# Interface substitutions in a minibinder against a bacterial antitoxin domain

The starting design was an 80-residue helical minibinder, modelled with its second and third helices against the antitoxin Xre/MbcA/ParS-like toxin-binding domain-containing protein from Gammaproteobacteria. Every structure and effect on binding reported here came from computation rather than experiment.

Target sequence: MKSEIDIEVAKKLFHKIASEWSLTAAEINALLGGTGDIDDRQLTEEDILKISTIAGIYGALQTLFVDESQWRGWVRKPNSDWNGLSALDVMISGKLEDIQKVRNYLSAWGEQHNL

Starting binder: MARYSRENRERLRELERRIREAYERLRRKYRGGSEEERQAFLRMGNLIRALAFMARRDPDDDTIDELEAELEKFEEEAAQ

On binder helix 2, L47, A50, L51 and M54 gathered around target L13, flanked by a hydrogen-bonding N46 and a charged R57. Helix 3 added salt bridges from binder E66 to target K12 and K16, and from binder K73 to target D6. Each round altered the current lead, initially this design, and was judged against it.

## Round 1: F41L/M54F

Binder F41 rested on target M1, and binder M54 on target L13, K16, I17 and Y58. F41L/M54F was predicted to leave binding about the same and was not kept. The leucine made no lasting contact, while the new ring added target E20. Binder L47 and A50 lost some packing, possibly offsetting any gain.

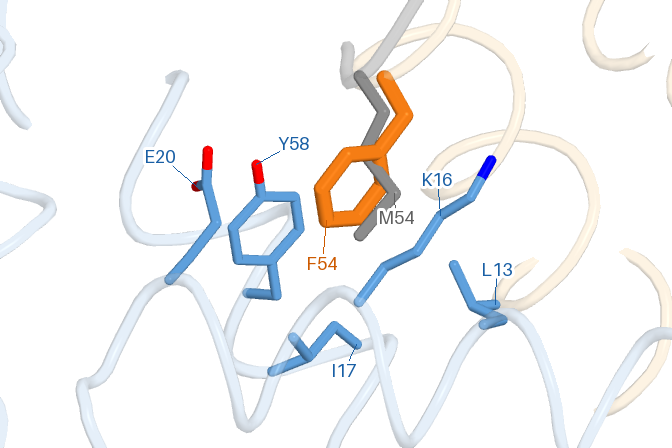
M54F beside target L13, K16, I17, E20 and Y58, with the old side chain gray, the new one orange and target residues blue. The close-ups each come from a single predicted structure, whose polar contacts are dashed; the discussion ignores those that don't recur across predictions.

## Round 2: L47F/F53G

Binder L47 touched target I5, A10, L13 and S52, while binder F53 lay against target G59 and Q62. Against the current lead, the computed outcome of L47F/F53G was flat, and the pair was set aside. F47 exchanged target I5 for I51, and G53 only grazed target Q62. Adding one ring may have compensated for removing another.

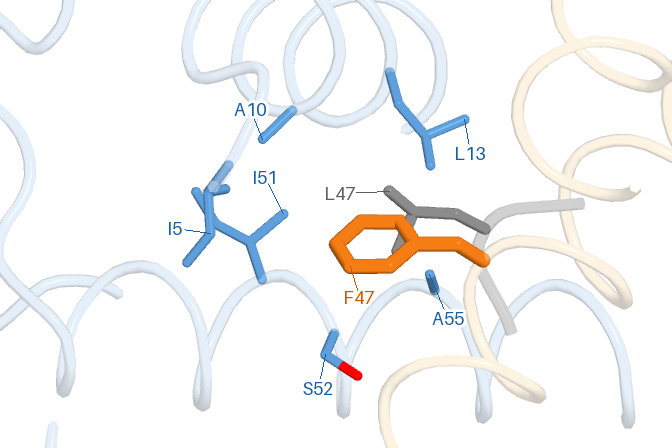
L47F among target I5, A10, L13, I51, S52 and A55.

## Round 3: E37A/N46L

Binder E37 scarcely reached target M1, whereas binder N46 hydrogen-bonded to target S52 and touched A55 and G56. The model classed E37A/N46L as strongly affinity-reducing, and it was rejected. The variant could not be placed reliably on the target. Leucine's inability to form side-chain hydrogen bonds offered a plausible cause, although neither substitution was tested alone.

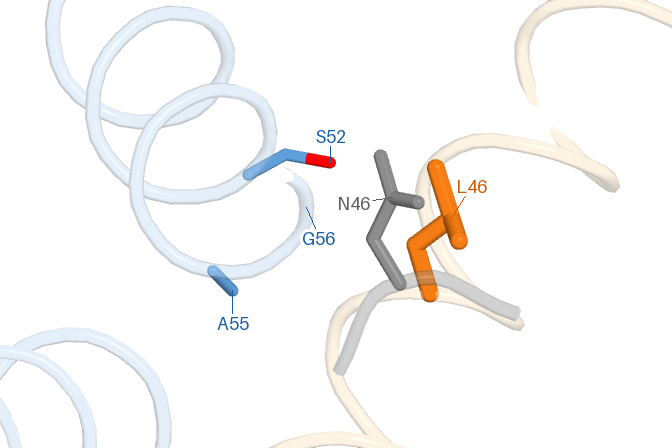
N46L with target S52, A55 and G56.

## Round 4: M44L

Binder M44 lay across target S3 and E4. M44L made little difference to predicted binding, so methionine stayed. The leucine merely brushed target I5, suggesting that the original contacts had contributed little.

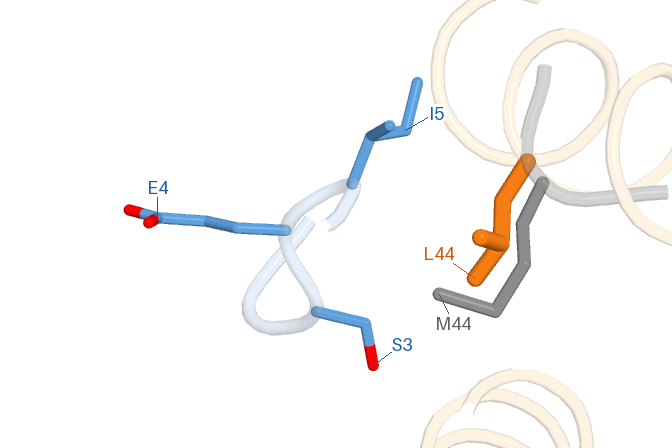
M44L near target S3, E4 and I5.

## Round 5: R43K/N46D

Binder R43 leaned on target L49 and S52, and both its backbone and binder N46 hydrogen-bonded to that serine. The computed comparison put R43K/N46D level with the current lead, which was retained. D46 formed a salt bridge with target R103, but K43 hardly reached target L49, and binder L47 lost target A10 and L13. The new charge pair may have balanced these losses.

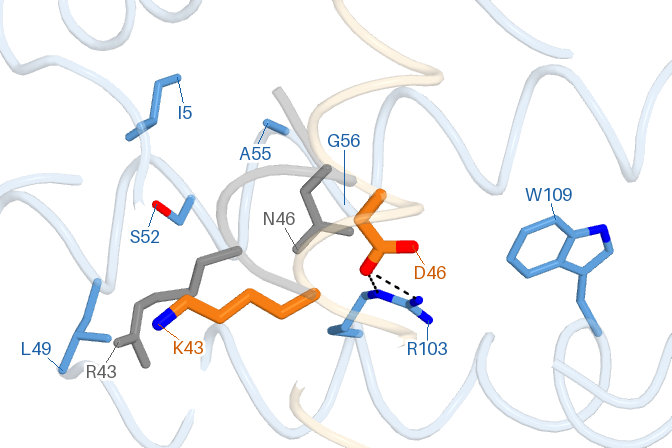
R43K/N46D with target residues including L49, S52, G56 and R103.

## Round 6: A50M/M54R

Binder A50 nestled against target L13, A55 and Y58, one turn from binder M54 on target L13, K16, I17 and Y58. A50M/M54R was classed as greatly reducing predicted affinity and was discarded. No dependable binding arrangement emerged. Methionine may have crowded the alanine's site, or arginine may have suited poorly a nonpolar patch bordered by target K16.

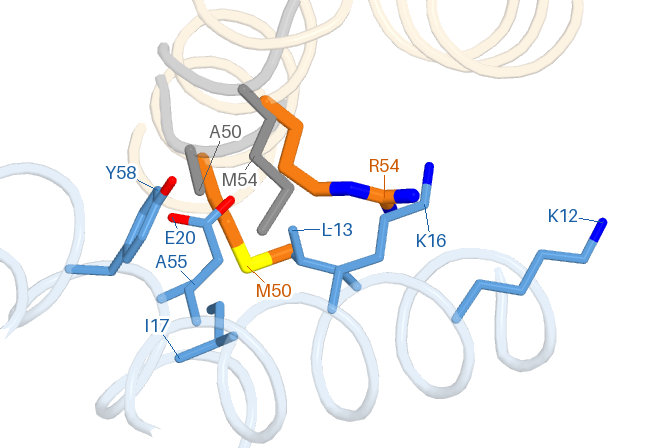
A50M/M54R laid onto the earlier design's pose, with target residues including L13, K16, A55 and Y58.

## Round 7: N46D

Binder N46 still hydrogen-bonded to target S52 and touched A55 and G56. N46D alone merited attention because it improved predicted binding, and it became the current lead. Aspartate gave up those hydrogen bonds but kept target G56 and paired with target R103, while binder L51 gained target V9. The salt bridge probably drove the gain, which R43K appeared to have cancelled in round 5.

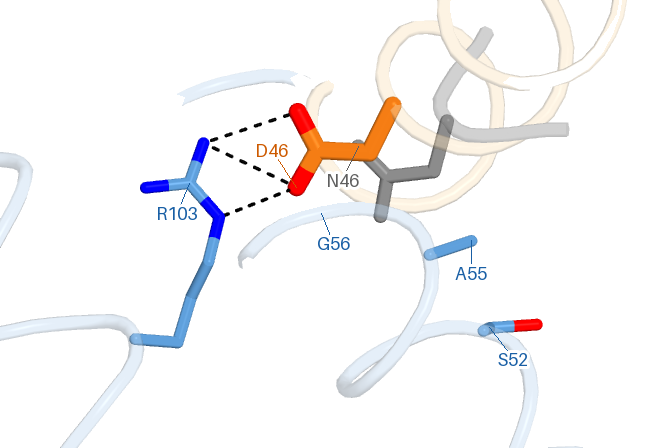
N46D with target S52, A55, G56 and R103.

## Round 8: D58G/F74N

Binder D58, in a loop, lightly touched target K16, and binder F74, on helix 3, rested on target M1. The computed outcome of D58G/F74N was negative for binding, and neither substitution was kept. Neither new residue held a stable contact, and binder E66 lost its salt bridge to target K12. Lost aromatic packing, a looser loop, or both could have been responsible.

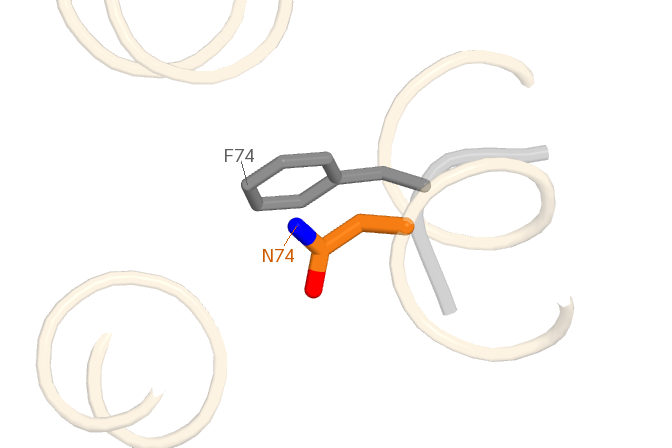
F74N with the old binder laid onto the new pose and no target residue near enough to draw.

## Round 9: A40R

Binder A40 sat against target M1. The model classed A40R as affinity-neutral, and alanine remained. Arginine only skimmed target K2 and E4, forming no salt bridge, so its charge apparently found little use beside this terminal loop.

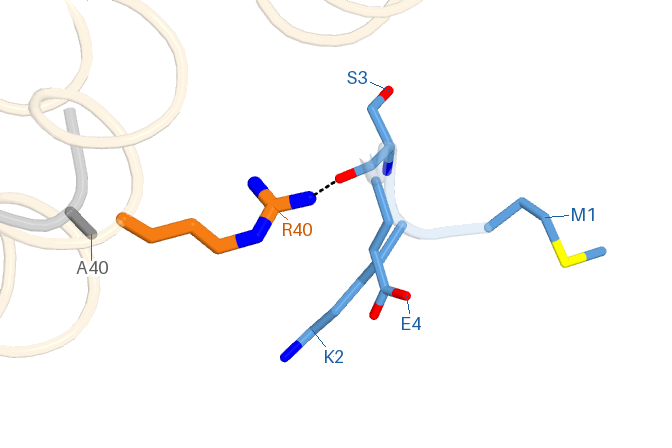
A40R beside target M1, K2, S3 and E4.

## Round 10: L47Q/A50W

In the current lead, binder L47 contacted target I5 and S52, and binder A50 contacted target L13 and A55. L47Q/A50W was predicted to impair binding severely and was dropped. Its placement was too uncertain to assign contacts. Tryptophan was probably too bulky, consistent with round 6, but polar glutamine in a hydrophobic patch could also have hurt.

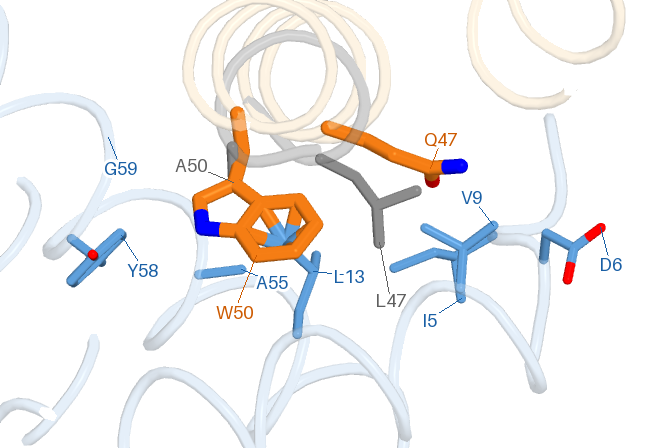
L47Q/A50W with target residues including I5, V9, L13, A55 and Y58.

## Round 11: R57E

Binder R57 formed a salt bridge with target E20. Relative to the current lead, the computed effect of R57E was strongly negative, so arginine was retained. The glutamate placed a negative charge beside target E20, and binder M54 lost target Y58. Turning attraction into repulsion was the likeliest explanation.

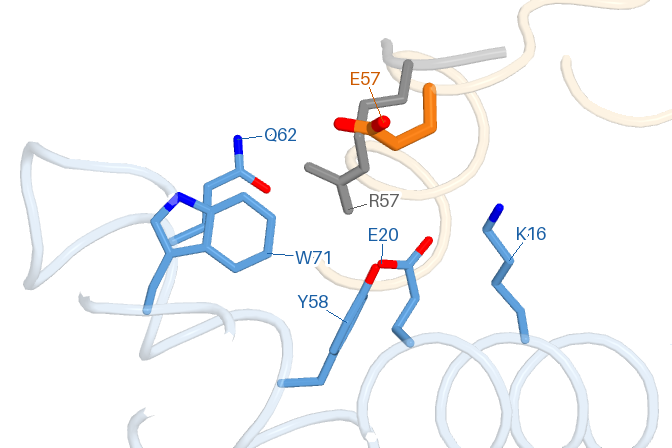
R57E with target K16, E20, Y58, Q62 and W71.

## Round 12: L47F

Binder L47 still lay against target I5 and S52. The model classed L47F as affinity-enhancing, and it was carried forward with N46D. The ring spanned target I5, V9, A10 and L13, probably filling this hydrophobic surface better than leucine. Its flat showing in round 2 could have reflected the accompanying F53G or the absence of binder D46.

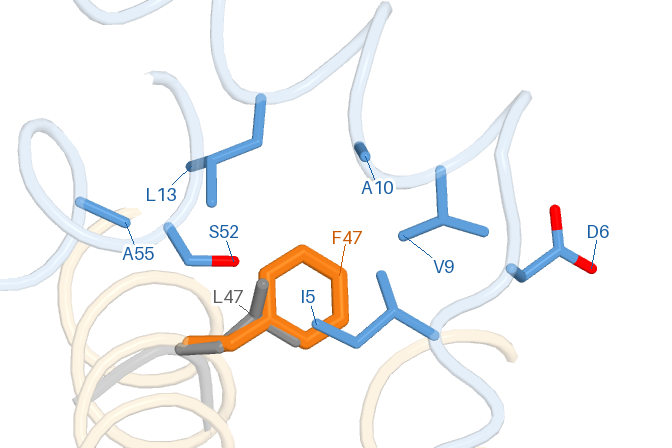
L47F with target residues including I5, V9, A10 and L13.

## Round 13: A50G/T63N

Binder A50 contacted target L13 and A55, while binder T63, on helix 3, just reached target K12. A50G/T63N was of interest because it strengthened predicted binding, and both substitutions joined the current lead. G50 lightly touched target L13, A55, Y58 and G59, and N63 hydrogen-bonded to target K12. Glycine may have allowed a closer fit, but its effect could not be separated from that of the new hydrogen bond.

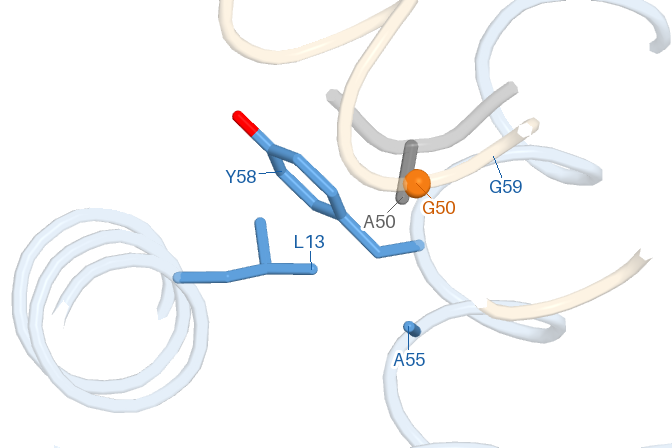
A50G facing target L13, A55, Y58 and G59.

## Round 14: M44F/E77D

Binder M44 now touched target M1 and S3, and binder E77 also met target M1. The computed outcome of M44F/E77D was positive for binding, and the pair was adopted. F44 covered target M1, S3, E4 and I5, while D77 kept its contact. Target M1 also gained packing from binder F74 and a backbone hydrogen bond from binder Y30, on helix 1. Better enclosure of the target's N-terminus seemed a likely reason, though neither substitution could be credited alone.

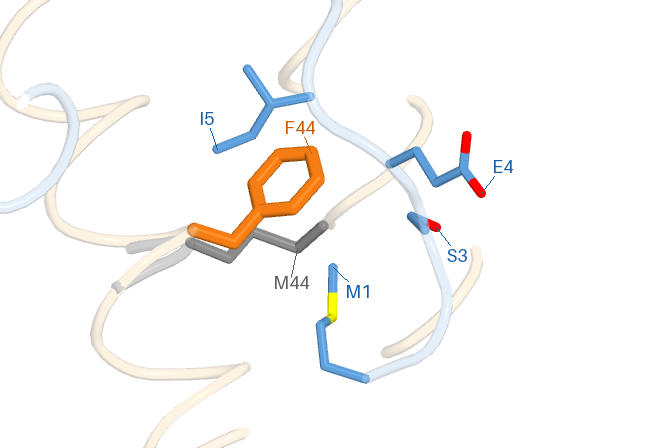
M44F against target M1, S3, E4 and I5.

## Round 15: D62E

Binder D62, on helix 3, made only glancing contact with target K12. D62E was classed as neutral for predicted affinity and was not adopted. The longer side chain formed a salt bridge with that lysine, perhaps adding little because binder N63 and E66 already engaged it.

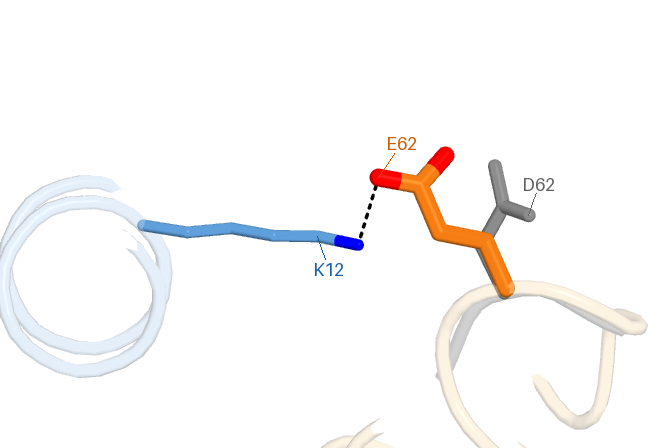
D62E beside target K12.

## Round 16: E66D

Binder E66 lay against target V9 and K12 and formed a salt bridge with the latter. E66D left predicted binding essentially unmoved, and the current lead stood. Aspartate preserved the salt bridge and the contact with target V9, suggesting that either length of acidic side chain sufficed.

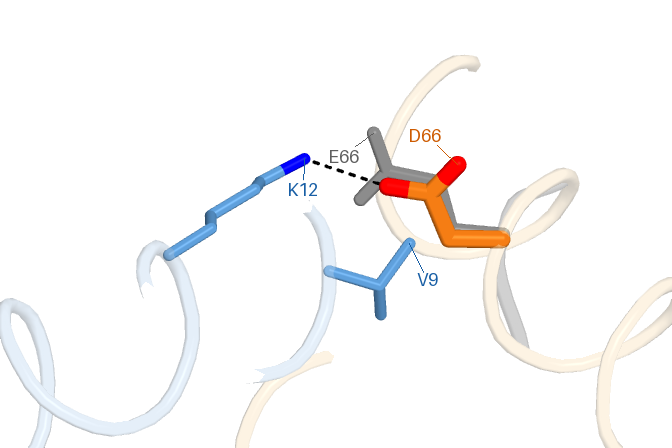
E66D with target V9 and K12.

## Round 17: G50R

Binder G50 sat in light contact with target L13, A55, Y58 and G59. The computed outcome of G50R was sharply negative for binding, and glycine stayed. The model found no trustworthy arrangement of the complex. Arginine probably lacked room and brought charge into a nonpolar site, in keeping with the losses in both pairs that enlarged this position.

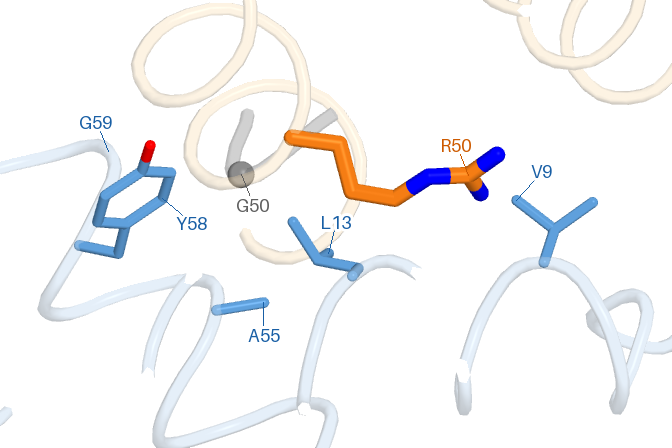
G50R laid onto the earlier design's pose, with target V9, L13, A55, Y58 and G59.

## The design carrying M44F/N46D/L47F/A50G/T63N/E77D

The best design was the one reached in round 14. It was predicted to bind far better than the starting design, with a confidently modelled interface.

Final binder: MARYSRENRERLRELERRIREAYERLRRKYRGGSEEERQAFLRFGDFIRGLAFMARRDPDDDNIDELEAELEKFEEDAAQ

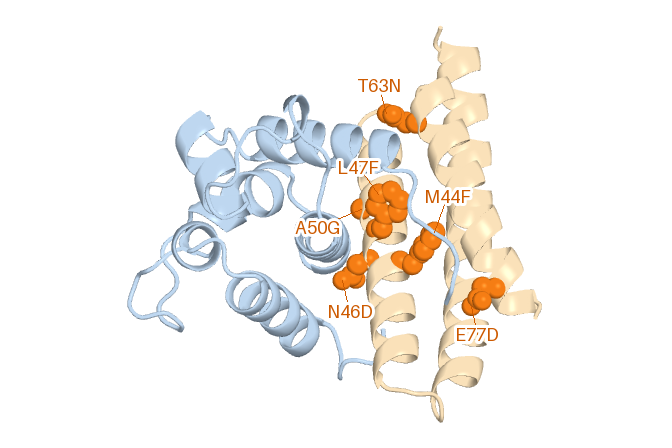
The whole final complex, with the target pale blue, the binder pale orange and side chains that differ from the start as orange spheres.

The predictions favored an interface carried by binder helix 2, with phenylalanine at position 47 against target I5, V9, A10 and L13. They also favored complementary charges on either side of this patch: aspartate at binder 46 for target R103, and arginine at binder 57 for target E20. Single substitutions supported each of these choices.

Paired substitutions gave less direct support to an aromatic ring at binder 44 over the target's N-terminus, glycine at binder 50, and a hydrogen-bonding partner for target K12 at binder 63. Either acidic residue served at binder 62 and 66.

The predictions argued most clearly against a large side chain at binder 50 and a negative charge at binder 57. With less certainty, because each came in a pair, they disfavored leucine at binder 46, glutamine at 47, arginine at 54, and the joint loss of binder D58 and F74.